Sequence changes in a minibinder against a Burkholderia dienelactone hydrolase domain-containing protein

The target was a dienelactone hydrolase domain-containing protein from Burkholderia.

Target sequence: MTRYRDDTDVNGPIREFHGADDDYDPAPACAAYFERLQQAGRDATMTVFPHASHAFDMPYAMPTVVVKGAQTVRACRIVENESGELMNEATGAPFSFHDDCVQTDPHVGGNAQARDAAIVDVIAYLKTVLGGGGDAPGD

Starting binder sequence: MRRRTATVLVRFRSPDGLRSRERLVRISLDEDGDLSITRVARADAPDRPVRPYTPRNIRRELERLFADGADDGYSNFVLTVREVRDD

A model of the two together, with the target as the first chain:
């Protein structure tokens, strides 16, 4: 996951809904980002759904498939420097899709159970935020 | 008799994880405790809704919102509550 400059400067509460099996955008890297948000005092929560791949939130269930030839940065450490350039931390050079850390052939798939659970969670969260007695943004 | 609305930024990540697709969503809670989506717009054109109406069922509207991300493989959606106000 790319680490952007000042990426903990988030205004308002933030919620992420993520598939545990996502090999396009791995959940552990996003969890580490959300931990940095929490350490910066943000109201930040990540929900991870077991057995859900990238695109789990599709409107219909689909078998998990390999996207042959698609490139991912799941093994790359990319950091924005002070001048706004995206740097490959392992090489010390600007990131390129030709870098050795770039991997291919990730999976995508719909997951009706995870999508339905995410919808329930979103509805419950929005009712809390809007319910008048909840002060979710400042918790 | 409080009615509250929220503007929510919904962000989906691209398959490569380096890009985002964003929607500004206006959500309202009525006196009966029913949620409705009253507007879905692109973040770069907030005054131009992408759909002309709000259906009766909040669950179906959320499914349609997620479909806006899924067409190009955008997933792992992120919600940021930008604004909450009383009517």
């Amino acid at each position: 996951m790319t680490r952007y400059r000042d990426d903990t400067d988030v205004n308002g509460p933030i919620r992420e809904f993520h598939g545990a099996d996502d090999d396009y955008d791995p959940a552990p890297a996003c969890a580490a980002y959300f931990e940095r948000l929490q350490q910066a005092g943000r109201d930040a929560t990540m929900t991870v759904f077991p057995h859900a791949s990238h695109a789990f939130d599709m409107p219909y269930a689909m078998p998990t498939v390999v996207v042959k030839g698609a490139q991912t940065v799941r093994a790359c450490r990319i950091v924005e420097n002070e001048s706004g350039e995206l740097m490959n931390e392992a090489t010390g050079a600007p990131f390129s899709f030709h870098d050795d850390c770039v991997q291919t052939d990730p999976h995508v798939g719909g997951n009706a159970q995870a999508r339905d659970a995410a919808i329930v969670d979103v509805i419950a969260y929005l009712k809390t935020v809007l319910g008048g007695g909840g002060d979710a943004p400042g918790d | 008799m409080r009615r509250r609305t929220a503007t929510v930024l919904v962000r989906f990540r691209s398959p490569d994880g380096l890009r985002s697709r964003e929607r500004l969503v206006r959500i309202s809670l009525d006196e009966d405790g029913d949620l409705s989506i009253t507007r879905v717009a692109r973040a770069d054109a907030p005054d131009r809704p992408v759909r002309p109406y709000t259906p009766r069922n909040i669950r179906r509207e959320l499914e349609r919102l997620f479909a806006d991300g899924a067409d190009d493989g955008y997933s792992n959606f992120v919600l940021t509550v930008r604004e909450v106000r009383d009517d």

All structures and binding effects described here were computed, and would have to be confirmed by experiment.

The first mutant was Phe12→His/Ser14→Glu. Binder Phe12, in strand 1, only grazed target Asp57, as loop residue Ser14 did target His54. Predicted affinity was essentially unchanged, and the starting design was retained. His12 remained at the edge of Asp57 and Glu14 found no stable partner, suggesting that both positions were peripheral.

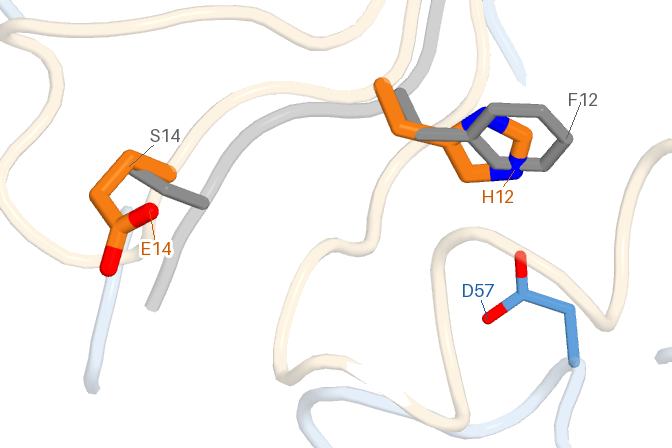
Ser14→Glu/Phe12→His near target Asp57, with old side chains in gray, new ones in orange and target residues in blue. Throughout, dashed lines are the polar contacts of just the one model drawn; the text goes by what most predictions agree on, which may be fewer bonds.

In Arg4→Leu/Gly33→Tyr, the replaced binder residues were Arg4 in strand 1, which rested on target Leu130, and Gly33 in strand 3, which brushed target Lys127. The mutant matched the starting design in predicted affinity and was not kept. Leu4 preserved the Leu130 contact, and Tyr33 formed a backbone hydrogen bond to Lys127 without evident benefit.

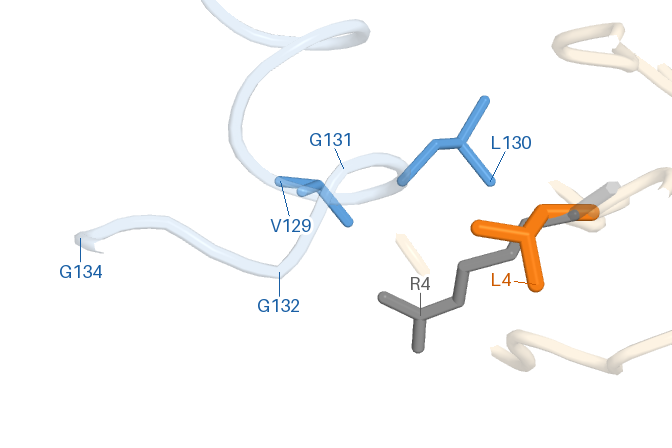
Arg4→Leu beside target residues Val129 to Gly132.

Arg59→His altered a residue in the binder's helix that formed a salt bridge with target Asp116 and lay against Ile119. Predicted affinity stayed about level, so arginine remained. His59 kept the Ile119 contact but not the salt bridge, which apparently contributed little net stabilization, as is common for ion pairs exposed to water.

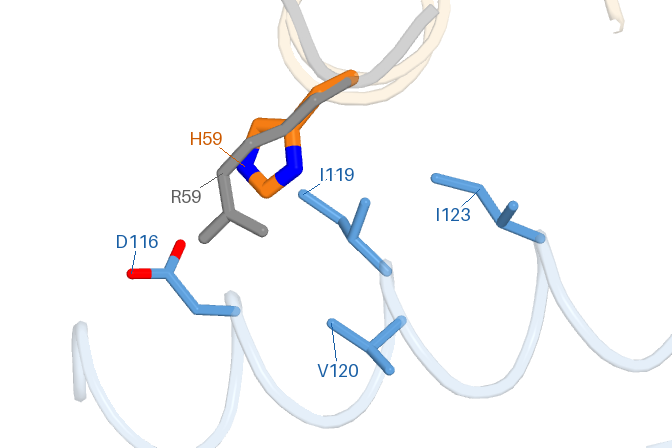
Arg59→His with target Asp116, Ile119, Val120 and Ile123.

One helical turn along, Glu63→Leu replaced a binder side chain that touched target Ile119 and sat near the like charge of Asp116. Predicted affinity was higher, and this mutant became the best design so far. Leu63 lay against target Arg115 as well as Ile119. The change probably relieved electrostatic repulsion while giving Ile119 a more suitable, nonpolar neighbor.

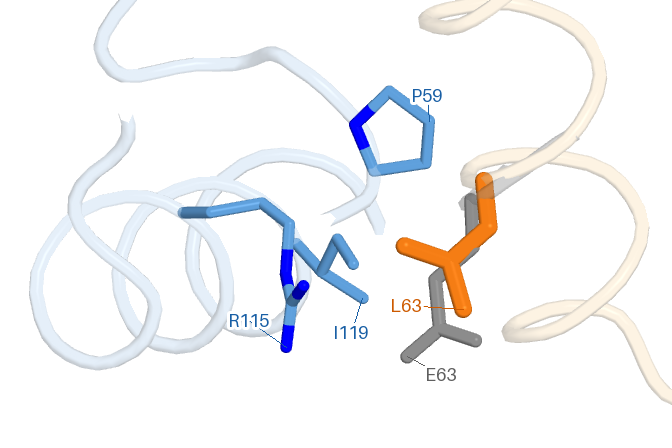
Glu63→Leu with target Pro59, Arg115 and Ile119.

Ile27→Lys/Leu35→Phe changed two binder residues facing a target helix: Ile27 in strand 2 contacted Leu126, and Leu35 in strand 3 contacted Ile123, Leu126 and Lys127. The pair gave a much lower predicted affinity and was rejected. No reliable binding arrangement emerged, so new contacts could not be assigned. A charge on this hydrophobic surface or crowding by the ring could have been responsible.

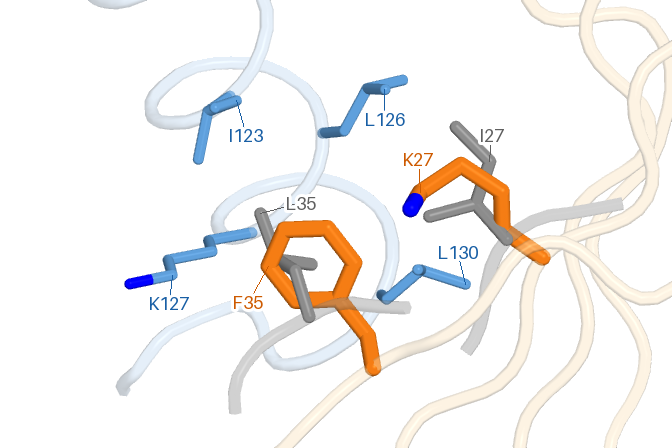
Leu35→Phe/Ile27→Lys with target Ile123, Leu126, Lys127 and Leu130.

Phe77→Tyr added a hydroxyl group in binder strand 4. Phe77 paired with target Phe17 through backbone hydrogen bonding, and it nestled among Phe17, Asp57, Ala118 and Val122. Predicted affinity was lower, and phenylalanine was retained. Tyr77 kept the backbone pairing and the Phe17 and Asp57 contacts but lost Ala118 and Val122. The nonpolar part of this pocket seemed poorly suited to a hydroxyl.

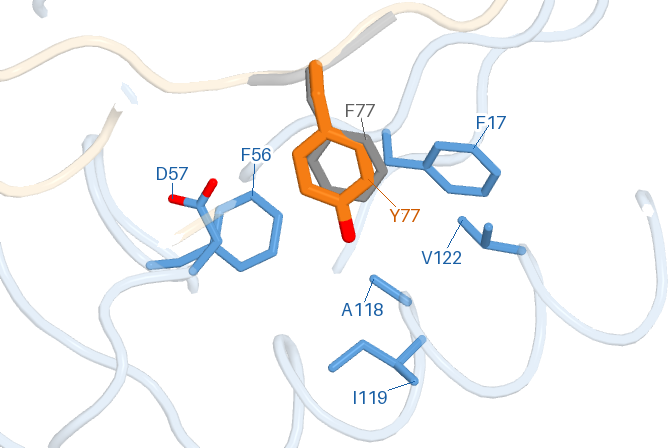
Phe77→Tyr among target Phe17, Phe56, Asp57, Ala118, Ile119 and Val122.

Arg4→Tyr/Phe77→His combined another ring at that position with a change to binder Arg4, which in the best design so far touched target Leu130 and hydrogen-bonded to its backbone. Here predicted affinity was far lower, and neither change was kept. Tyr4 only skimmed Leu130. His77 lost both the pocket contacts and the backbone pairing, and neighboring binder residues Ser75 and Asn76 lost hydrogen bonds. The polar ring was the likelier cause, since leucine had been tolerated at position 4, although the changes were not tested separately.

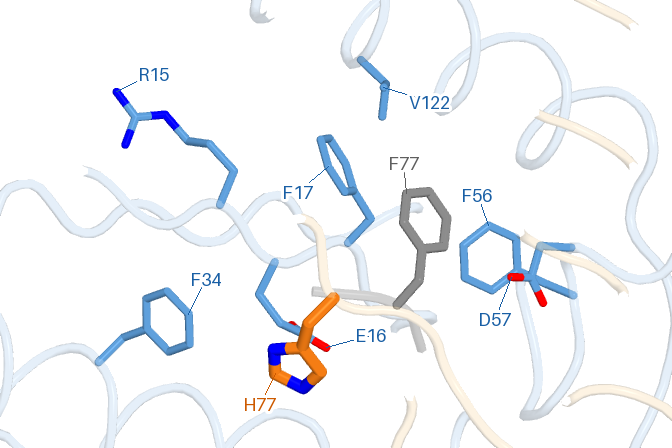
Phe77→His with nearby target residues, including Arg15, Glu16, Phe17, Asp57 and Val122.

In Gly73→Ala/Val78→Thr, the binder's loop residue Gly73 had made a backbone hydrogen bond to target His54, while Val78 in strand 4 had lain across target Ile14 and Glu16. This mutant had a higher predicted affinity and became the best design so far. Ala73 kept the backbone bond, Thr78 held on to Ile14 while hydrogen-bonding to Glu16, and binder Thr80 gained contact with target Gly12. Threonine plausibly suited this mixed surface by offering a methyl group and a hydroxyl in a valine-like shape, but the comparison did not isolate its effect.

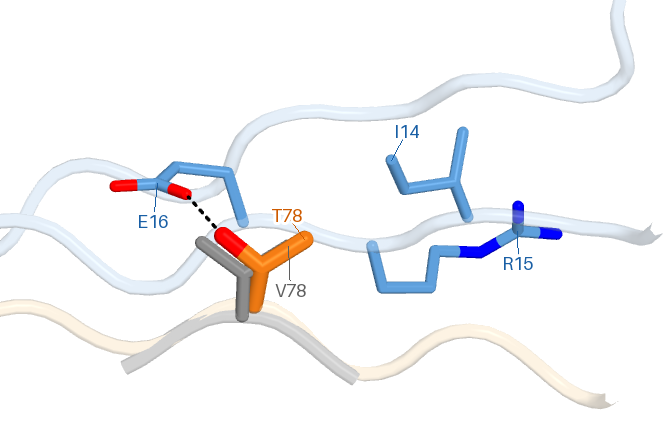
Val78→Thr facing target Ile14, Arg15 and Glu16.

Ala73→Gly/Arg82→Asp restored glycine where the binder backbone bonded to target His54, and reversed the charge of a strand 4 residue hydrogen-bonded to target Asn11. There was no appreciable change in predicted affinity, so Ala73 and Arg82 stayed. Both hydrogen bonds persisted, and Asp82 also leaned against Asn11, whose neutral amide can partner either charge. The result hinted that Thr78 had supplied the preceding gain, unless Asp82 was masking a loss at position 73.

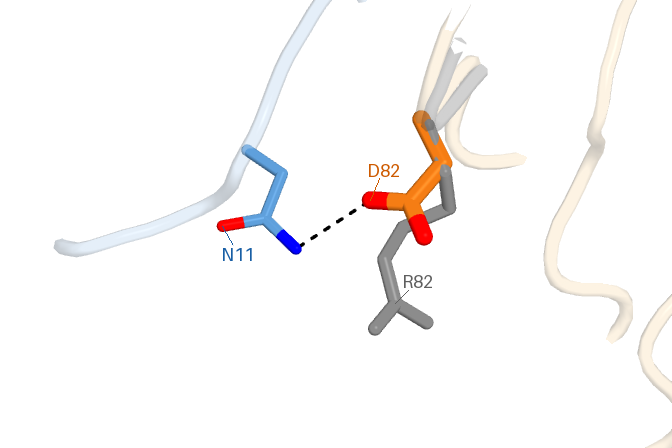
Arg82→Asp beside target Asn11.

Ser75→Ile changed a strand 4 residue of the binder that touched target His54 and hydrogen-bonded to Asp57 and the backbone of Ala55. Predicted affinity was much lower, and the change was discarded. Ile75 contacted His54 and Ala55 but made neither hydrogen bond, and binder Phe77 lost contact with target Ala118. The site appeared to need a small hydrogen-bonding side chain, and the added bulk may also have displaced neighboring residues.

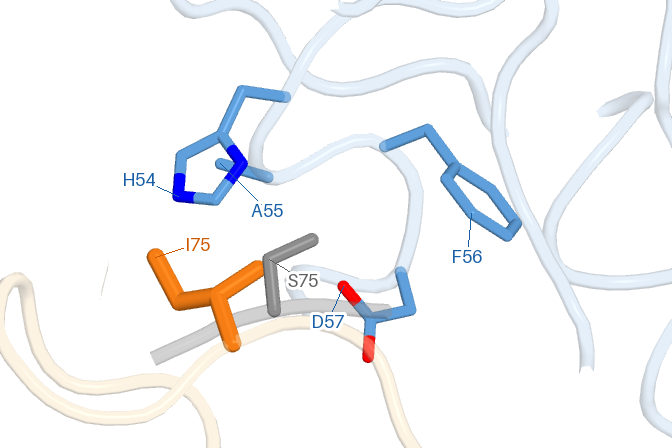
Ser75→Ile against target His54, Ala55, Phe56 and Asp57.

Phe66→Leu replaced a ring on the binder's helix that contacted target Asp57, Arg115 and Ile119. With leucine, predicted affinity was higher, making this the best design so far. Leu66 retained Arg115 and Ile119 but no longer reached Asp57. Contacts also changed in a distant binder loop, where Pro15 met target His54, Asp16 engaged Thr2 and Val73, and Leu18 left Tyr4 and Phe97. A smaller side chain may have let the helix sit more comfortably, though the local contacts alone did not explain the gain.

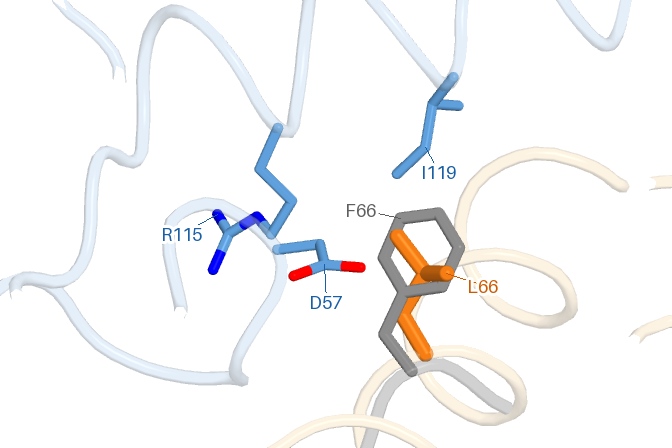
Phe66→Leu with target Asp57, Arg115 and Ile119.

Phe12→Tyr/Glu83→Arg involved two marginal binder positions: Phe12 grazed target Asp57, and Glu83 in strand 4 had no lasting target contact. Predicted affinity was lower, and the mutant was set aside. Neither new side chain engaged the target steadily. The binder loop lost its recently gained Pro15 and Asp16 contacts while Leu18 regained others, but why these changes had that effect was unclear.

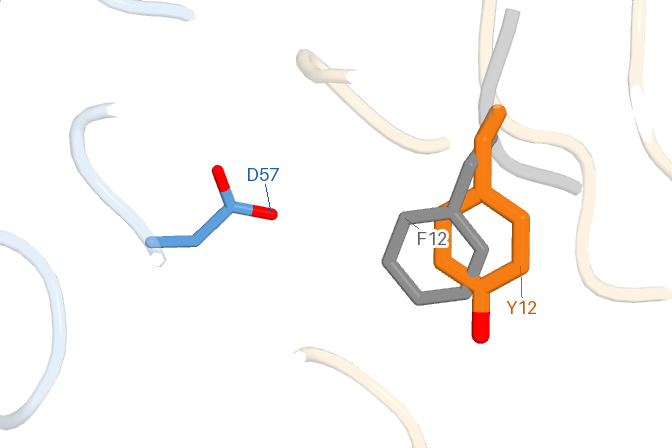
Phe12→Tyr near target Asp57.

Asn76→His altered a well-connected residue in binder strand 4. Asn76 hydrogen-bonded to target His18, Asp22 and the backbone of Gly19, and through its own backbone to Asp57. The mutant showed lower predicted affinity and was not adopted. His76 kept His18 but otherwise bonded to target Glu16 and Asp25, and binder Arg13 lost its salt bridges to those same residues. The larger ring thus seemed to abandon the asparagine's network and compete for partners already in use.

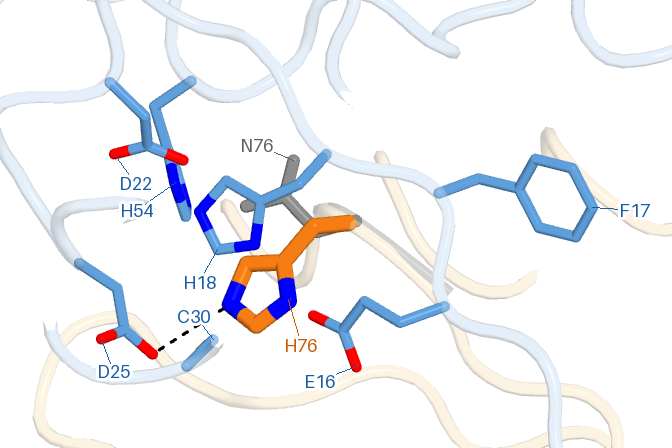
Asn76→His among target residues including Glu16, His18, Asp22, Asp25 and His54.

Ala73→Ser added a hydroxyl to the binder loop residue whose backbone bonded to target His54. Predicted affinity was about the same, and alanine was retained. Ser73 made that bond and nothing further. A contact made through the backbone would account for the tolerance of glycine, alanine and serine here.

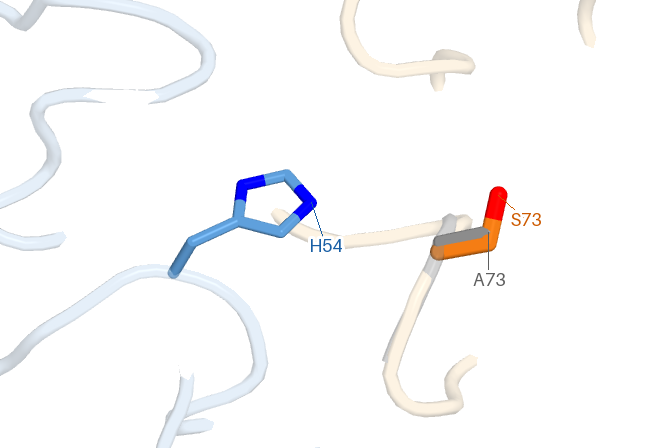
Ala73→Ser beside target His54.

Asn76→Asp/Thr78→Gly changed both the binder amide that bonded to target His18, Gly19 and Asp22 and the threonine that bridged target Ile14 and Glu16. The result was a far lower predicted affinity, and both changes were dropped. Asp76 still bonded to Gly19 and gained a bond to target His54, but it brought negative charge close to Asp22 and Asp25. Gly78 made only glancing contact with target Arg15 and Glu16. Repulsion, lost side-chain contact and a more flexible strand could each have contributed.

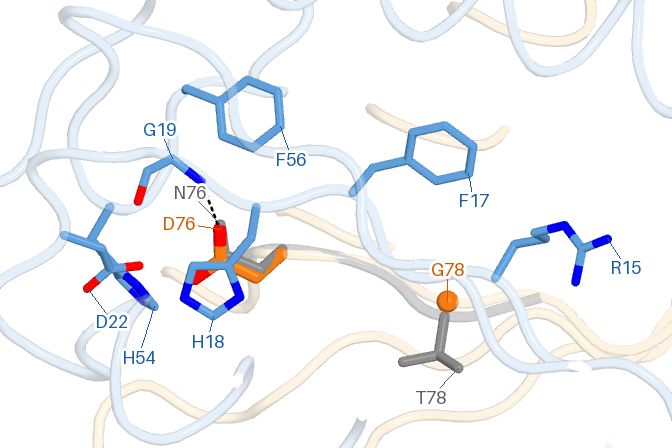
Asn76→Asp/Thr78→Gly with target residues including Arg15, His18, Gly19, Asp22 and His54.

In Gly17→Ala/Leu79→Lys, binder loop residue Gly17 had made a backbone hydrogen bond to target Tyr4. Leu79 in strand 4 had paired with the backbone of target Arg15 and rested on Phe17 and Val122. Predicted affinity was much lower, and the mutant was not carried forward. The binder shifted on the target, leaving Ala17 against Asp25 and Lys79 without a stable partner. The cost of burying a charge between nonpolar residues was a likely cause, although a contribution from Ala17 could not be excluded.

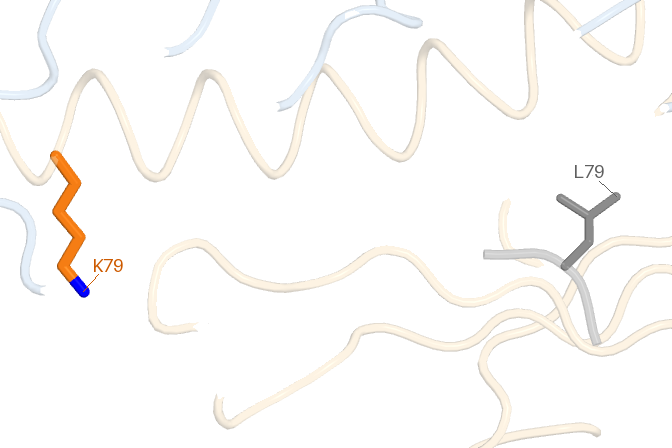
Leu79→Lys, with the old binder superimposed on the new pose and no target residue close enough to be drawn.

Arg4→Lys conserved the charge of a binder residue that now touched target Leu130 and Gly133 and hydrogen-bonded to the Leu130 backbone. This left predicted affinity practically unaltered, and arginine stayed. Lys4 kept only the side-chain contact with Leu130, as leucine had earlier, suggesting that the hydrogen bond was dispensable.

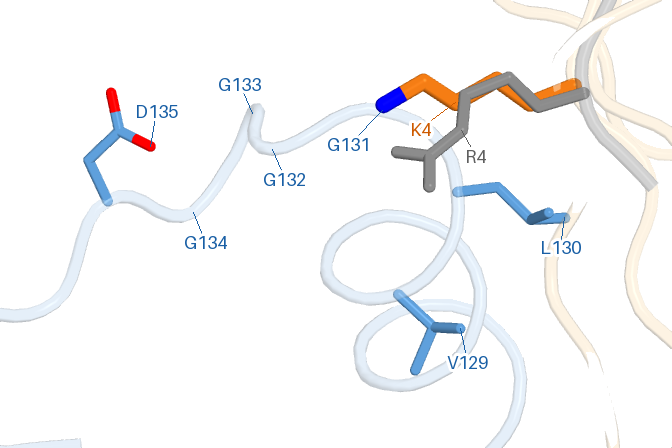
Arg4→Lys beside target residues Val129 to Asp135.

Phe77→Gly removed the binder ring lodged among target Phe17, Asp57, Ala118 and Val122. Predicted affinity was far lower without it, so Phe77 was kept. Gly77 maintained the backbone pairing with Phe17 but lost every pocket contact, and binder Leu62 and Ala70 parted from target Ile119 and Asp57, respectively. Together with the tyrosine and histidine mutants, this suggested that the pocket needed a large, nonpolar occupant in addition to strand pairing.

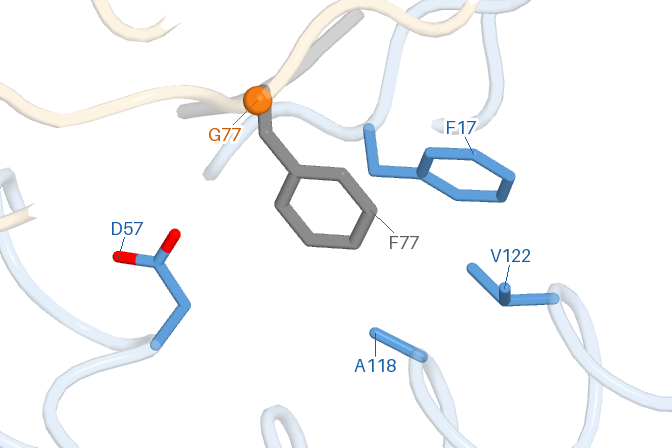
Phe77→Gly with target Phe17, Asp57, Ala118 and Val122.

Leu66→Ile exchanged isomers at the binder helix position touching target Arg115 and Ile119. The two designs were comparable in predicted affinity, and leucine was retained. Ile66 kept Ile119 and contacted Asp57 instead of Arg115. Because phenylalanine had also touched Asp57, the advantage of these residues more probably lay in their smaller, aliphatic shape than in avoiding that contact.

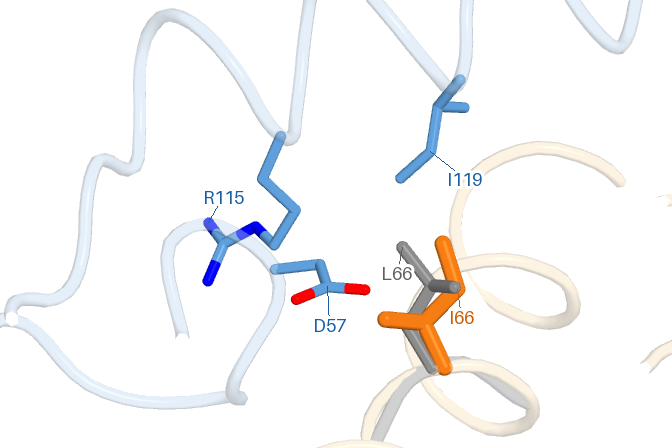
Leu66→Ile with target Asp57, Arg115 and Ile119.

The best design overall carried Glu63→Leu/Phe66→Leu/Gly73→Ala/Val78→Thr. Its predicted affinity was much higher than that of the starting design, and its interface was modelled with confidence.

Final binder sequence: MRRRTATVLVRFRSPDGLRSRERLVRISLDEDGDLSITRVARADAPDRPVRPYTPRNIRRELLRLLADGADDAYSNFTLTVREVRDD

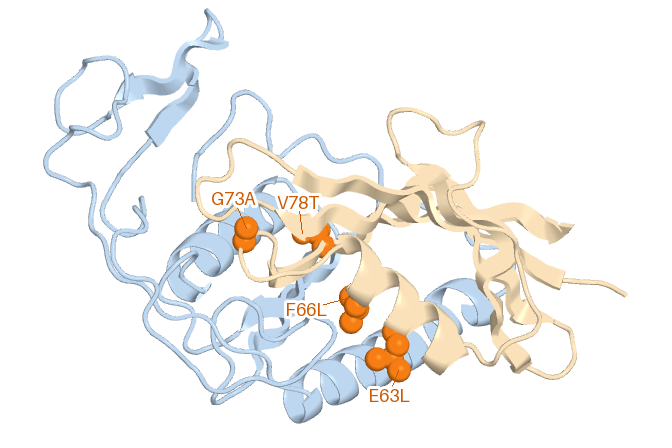
The final complex, with the target in pale blue, the binder in pale orange and side chains that differ from the start as orange spheres.

The predictions favored a binder whose strand 4 paired with the target backbone from Pro13 to Phe17 and presented alternating kinds of side chain. On one face, Phe77 and Leu79 covered target Phe17 and Val122, calling for phenylalanine at 77 and probably a nonpolar residue at 79. On the other, neutral Asn76 and Thr78 supplied hydrogen bonds to target His18, Asp22 and Glu16. Just before them, small, polar Ser75 bonded to target Ala55 and Asp57. Along the target helix, the predictions favored medium-sized aliphatic residues, with leucine at binder position 63 and leucine or isoleucine at 66 against Ile119, and retention of Ile27 and Leu35 around Leu126. Binder positions 4, 59, 73 and 82 tolerated some variation. The features to avoid, some inferred only from double mutants, were polar groups or an empty space in the Phe77 pocket, bulk at 75 or 76, lysine on the hydrophobic surfaces, and acidic side chains near target Asp22, Asp25 or Asp116.